Scientist: The target is a TubC N-terminal docking domain-containing protein from Pseudomonadaceae: MAAIDYLKQLGLRAQRKGSRVYVSPKARITDDVRRYVKSHRLELLAELSANDGIARKMHWQITLSGKTLCTMIGEPMTHTEALEAARFRWPDAEVQ

The starting nanobody, numbered sequentially, is: QGQLVESGGGLVQPGGSLRLSCADAGSTSSINALAWYRQAPGKERELVARIASNGIWFYADFVKGRFTISRDNAKSTLYLQMNSLKPEDTAMYYCAREERIDGKYYEYWGQGTRVTVSA

Computed backbone of the complex, before any changes:
Amino acid sequence: MAAIDYLKQLGLRAQRKGSRVYVSPKARITDDVRRYVKSHRLELLAELSANDGIARKMHWQITLSGKTLCTMIGEPMTHTEALEAARFRWPDAEVQ
Amino acid sequence: QGQLVESGGGLVQPGGSLRLSCADAGSTSSINALAWYRQAPGKERELVARIASNGIWFYADFVKGRFTISRDNAKSTLYLQMNSLKPEDTAMYYCAREERIDGKYYEYWGQGTRVTVSA
Repeated sequence: MAAIDYLKQLGLRAQRKGSRVYVSPKARITDDVRRYVKSHRLELLAELSANDGIARKMHWQITLSGKTLCTMIGEPMTHTEALEAARFRWPDAEVQ
Repeated sequence: QGQLVESGGGLVQPGGSLRLSCADAGSTSSINALAWYRQAPGKERELVARIASNGIWFYADFVKGRFTISRDNAKSTLYLQMNSLKPEDTAMYYCAREERIDGKYYEYWGQGTRVTVSA
């Protein structure tokens, strides 16, 4: 049984933002839920990536001022995640 | 920490290989990334390859799979394996360490090692 199904059975939703799992609604989050999410964090991250329907790539072209700077390579990322990662070093970067 | 020493440069024929090393890149928790840059005469310094502490890698397009950045954490040493070298790779190569402390970005540079690729 997938880790996300446990949360769903408790009336909870989970979202992935970067390397973190966010659970809602807050009113339904018990200490047991907090412990479960902490102990199953990697499983939840994998399930959310596979099941959320959002496209992910491992390679992202970084441009700065309209010129190609480099290719960023890592774990599969959404466009939003890749943009945040690139802008951490180059604030005006775009990714594609 | 702050003591970056590059080695491994030299004269090589086109198609040849060199391995650059950067000693004592440090191991503090403030290290954000380690990188190789190069600067040819009359040109601006440009990124060659970068490896971030979170495991994300960056390669300039001109590398085209010819160069590989790597780190030996036990030795605190950064490497750049350069294969299939071309004359346009001729440059001074610099090791760089990026640190982020309290939201501020700091960059430290070595003295550089010269790579010359000529027939």

Colleague: All structures and binding effects here are computed rather than measured, so they may be mistaken.

Scientist: In the binder's CDR3, E98 forms a salt bridge with target R89, while Y105 hydrogen-bonds to that arginine and lies against it. Is E98G/Y105D a stronger binder?

Colleague: No, it's predicted to be far weaker, so the starting design remains the template. No reliable pose emerges. Stripping partners from R89 is a plausible cause, though either swap could be responsible.

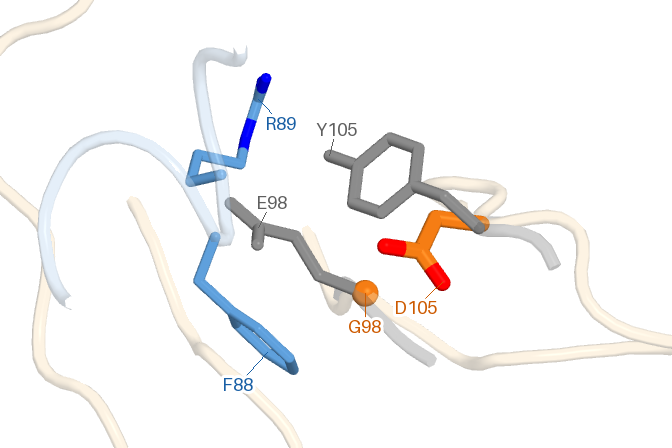
E98G/Y105D is laid onto the template's pose, with old side chains gray, new ones orange, and target F88 and R89 blue. In every panel, a dashed line is a polar contact in that particular model; the description keeps to bonds found in a majority of the models.

Scientist: W57 in CDR2 rests against target I73, and their backbones share a hydrogen bond. Is W57T predicted to bind more strongly?

Colleague: Yes, it appears to, and it becomes the template. Threonine keeps the backbone pairing and adds a side-chain hydrogen bond to I73's backbone. That may contribute to the gain, although binder D61 loses its hydrogen bond to target T71.

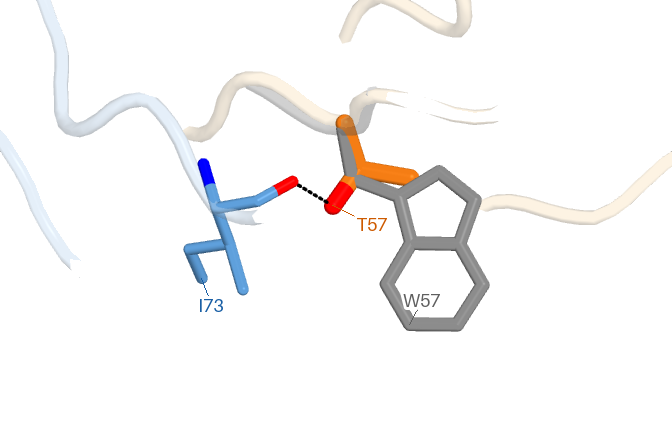
W57T is shown beside target I73.

Scientist: T57 now bonds to target I73, and Y105 still engages target R89. Does T57L/Y105L strengthen the binder's hold?

Colleague: Yes, predicted binding improves, and both swaps enter the template. L57 keeps only the backbone bond to I73, while L105 lies against R89 without hydrogen-bonding. These contacts don't explain the gain, and neither swap can be credited alone.

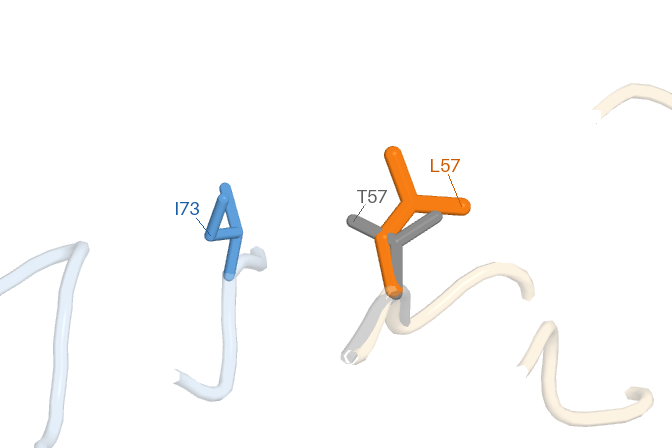
T57L is shown beside target I73.

Scientist: L57 pairs with the backbone of target I73, and F58 nestles against target I62, C70, M72 and W90. Is L57G/F58W likely to hurt?

Colleague: Yes, predicted binding suffers badly, and the mutant has no dependable pose. Glycine may loosen the paired backbone, or tryptophan may be too bulky for that hydrophobic patch.

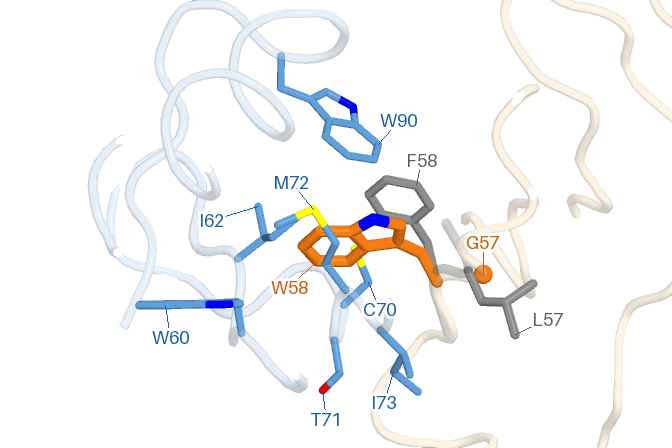
L57G/F58W is laid onto the template's pose near target I62, C70, M72, I73 and W90.

Scientist: N32 in CDR1 only grazes target F88, and L57 has its backbone bond to target I73. Does N32L/L57D bind less or more avidly than the template?

Colleague: Far less avidly, by prediction. The binder adopts a different pose, where neither new residue makes steady contact. A charge beside the paired strand may be unwelcome, but the aspartate's effect isn't isolated.

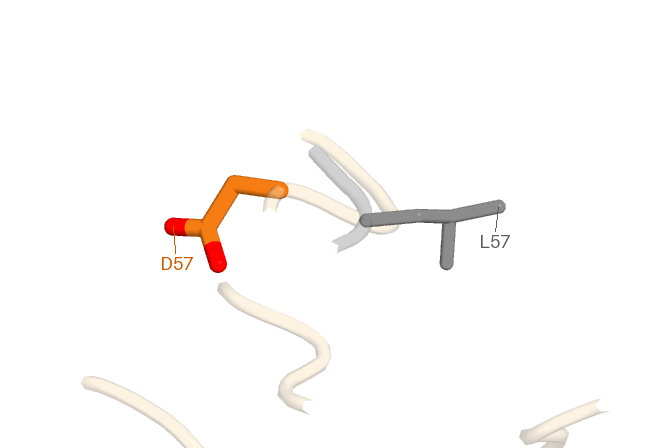
L57D is shown with the old binder laid onto the new pose and no target residue close enough to draw.

Scientist: F58 sits on the hydrophobic patch, while Y59 pairs with the backbone of target T71 and leans on I73. Is F58N/Y59D a stronger binder?

Colleague: No, it's expected to be much weaker, and its placement is uncertain. Small polar side chains probably can't replace aromatic rings against this nonpolar surface.

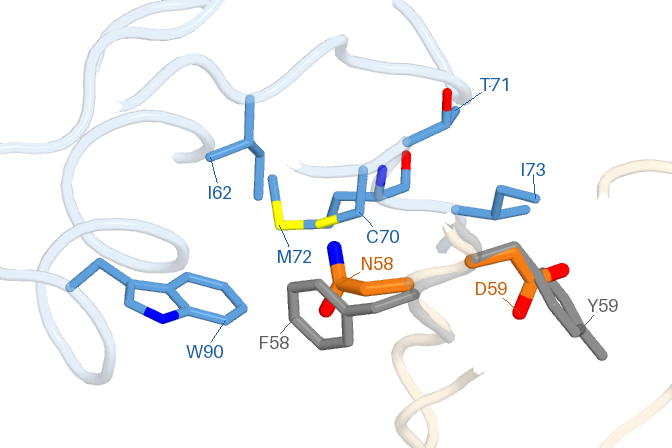
F58N/Y59D is laid onto the template's pose near target I62, C70, T71, M72, I73 and W90.

Scientist: I101 in CDR3 has no lasting contact with the target. Is I101R predicted to bind more strongly?

Colleague: No, it appears comparable, so the template stays. Arginine finds no steady partner either, which probably explains why such different chemistry is tolerated.

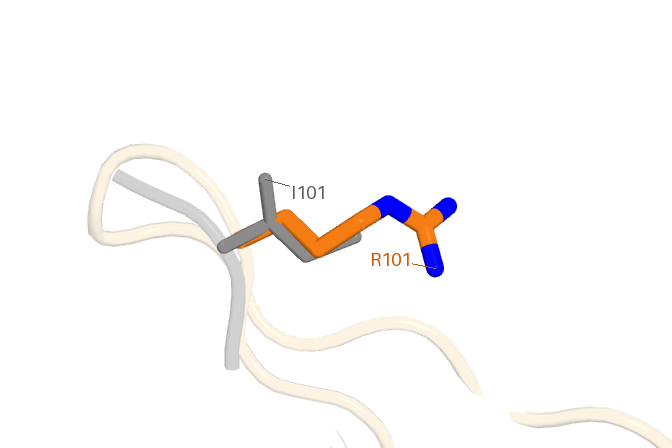
I101R is shown with no target residue close enough to draw.

Scientist: L57 meets target I73 through its backbone. Does L57I strengthen the hold?

Colleague: No, modelled binding gets weaker. The backbone bond survives, so the contacts offer no explanation. Isoleucine is as large as leucine and similarly hydrophobic, which suggests that shape matters here.

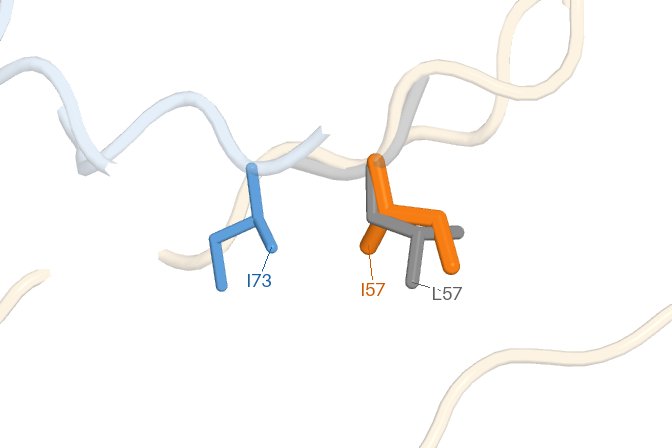
L57I is shown beside target I73.

Scientist: N32 just brushes target F88. Is N32K likely to hurt the interaction?

Colleague: No, it's predicted to stay about the same, and the swap isn't kept. Lysine now lies against F88, but that extra contact seems to add little.

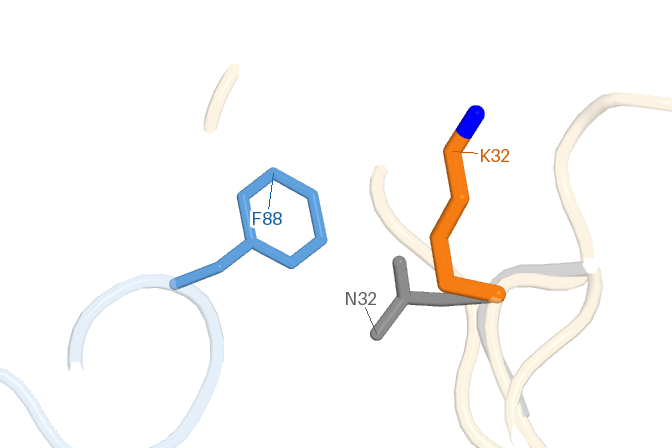
N32K is shown beside target F88.

Scientist: R50 in CDR2 presses against target R89, although both are positive. Does R50Q bind less or more avidly than the template?

Colleague: Much less avidly in the prediction, with no convincing pose. Arginine's long side chain may provide packing that outweighs the repulsion, and the binder's E98 and E107 may offset the crowded positive charge.

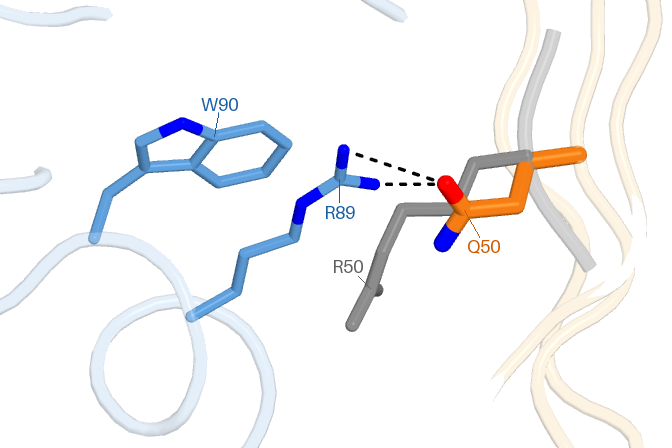
R50Q is shown with target R89 and W90.

Scientist: Y59 contacts target T71 and I73, and E107 in CDR3 forms a salt bridge with target R89. Is Y59H/E107W a stronger binder?

Colleague: No, computed binding is far weaker, and the mutant can't be placed reliably. Tryptophan can't form the salt bridge and adds bulk, though the histidine may share the blame.

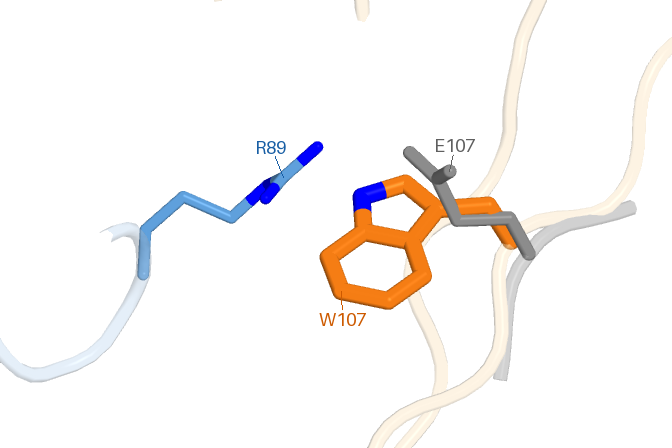
E107W is laid onto the template's pose beside target R89.

Scientist: F58 touches target I62, C70, M72 and W90. Is F58D alone predicted to bind more strongly?

Colleague: No, it appears to bind far more weakly, without a trustworthy pose. Aspartate removes the ring and would put a charge against a hydrophobic patch, where shedding its water is probably costly.

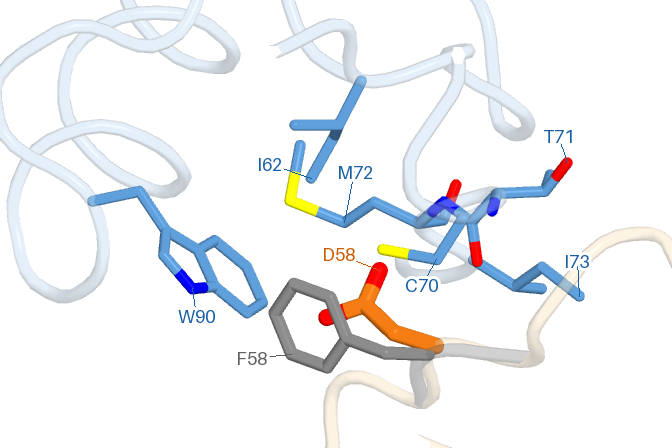
F58D is laid onto the template's pose near target I62, C70, M72 and W90.

Scientist: Y59 bonds to the backbone of target T71 and rests on I73. Does Y59H alone strengthen the hold?

Colleague: No, predicted binding weakens. Histidine keeps the backbone bond but loses the I73 contact, and binder E98 no longer lies against target R89. The smaller, more polar ring probably covers I73 less well.

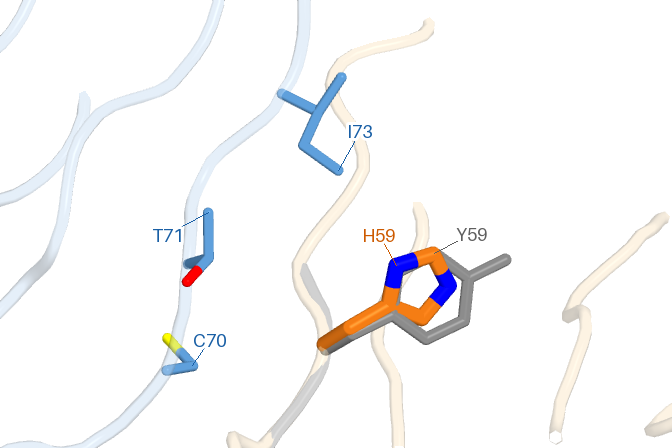
Y59H is shown with target C70, T71 and I73.

Scientist: L57 pairs with target I73, next to F58 on the hydrophobic patch. Is L57T/F58Y likely to hurt?

Colleague: Yes, a large loss is predicted, and the pose is unresolved. Threonine is tolerated at 57 in an earlier template, so suspicion falls on tyrosine's added hydroxyl, though this pair doesn't isolate it.

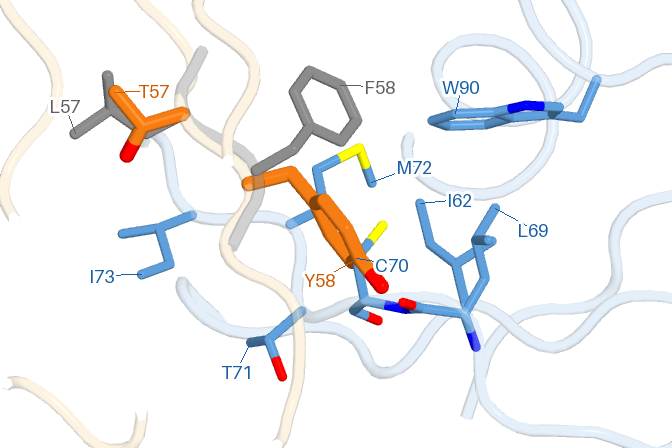
L57T/F58Y is laid onto the template's pose near target I62, C70, M72, I73 and W90.

Scientist: N32 skims target F88, and L57 holds the backbone of target I73. Does N32Y/L57W bind less or more avidly than the template?

Colleague: Far less avidly, as modelled. Y32 and L105 settle against F88, W57 keeps the backbone bond and leans on I73, and binder D61 regains its bond to target T71. However, binder R100 loses its hydrogen bond to F88's backbone, and E98 its packing against target R89. The larger rings may nudge CDR3 out of position.

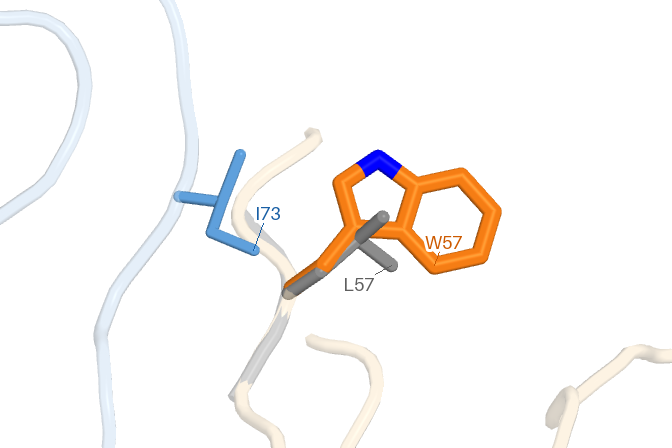
L57W is shown beside target I73.

Scientist: R50 lies against target R89, while R100 rests on target F88 and bonds to its backbone. Is R50T/R100L a stronger binder?

Colleague: No, it's predicted to be much weaker. T50 hardly reaches R89, and L100 only brushes F88. Binder F58 gains contact with R89, but L105 loses its packing there and E107 its salt bridge. The shorter side chains probably leave this target helix poorly held.

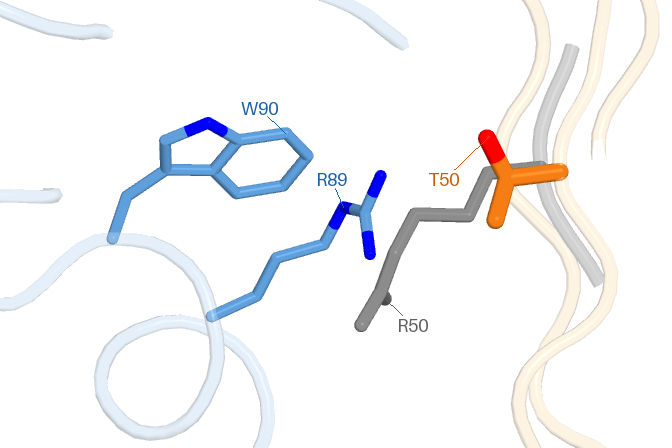
R50T is shown with target R89 and W90.

Scientist: Which design comes out best overall?

Colleague: The one carrying W57L/Y105L relative to the start: QGQLVESGGGLVQPGGSLRLSCADAGSTSSINALAWYRQAPGKERELVARIASNGILFYADFVKGRFTISRDNAKSTLYLQMNSLKPEDTAMYYCAREERIDGKLYEYWGQGTRVTVSA

It's predicted to bind far better than the starting design, with moderate confidence in the modelled interface.

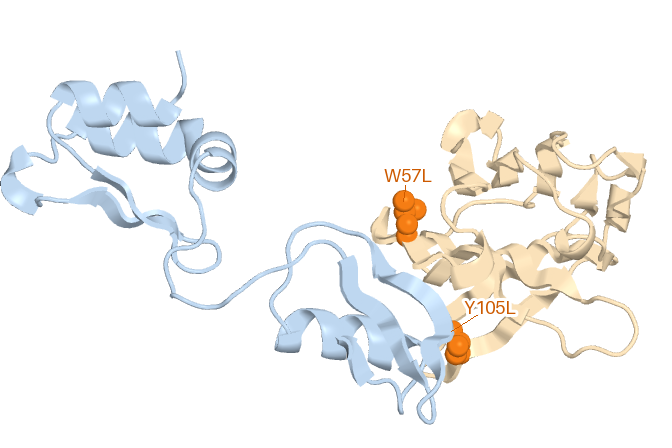
The whole final complex shows the target in pale blue and the binder in pale orange, with the W57L/Y105L side chains as orange spheres.

Scientist: What does this target want from a binder?

Colleague: The predictions favor backbone pairing of binder positions 57 and 59 with target I73 and T71, with phenylalanine at 58 on the hydrophobic patch, flanked by binder L47 and I56. Tyrosine beats histidine at 59. At 57, leucine beats isoleucine and threonine beats tryptophan.

Around target F88 and R89, they favor long arginines at binder positions 50 and 100 and glutamates at 98 and 107, with leucine fitting at 105. Of these, only R50 is supported by a single swap.

They argue against shortening R50 to relieve its charge, putting polar or larger residues at 58, or removing R89's acidic partners. Adding positive charge at 32 or 101 brings no clear predicted benefit.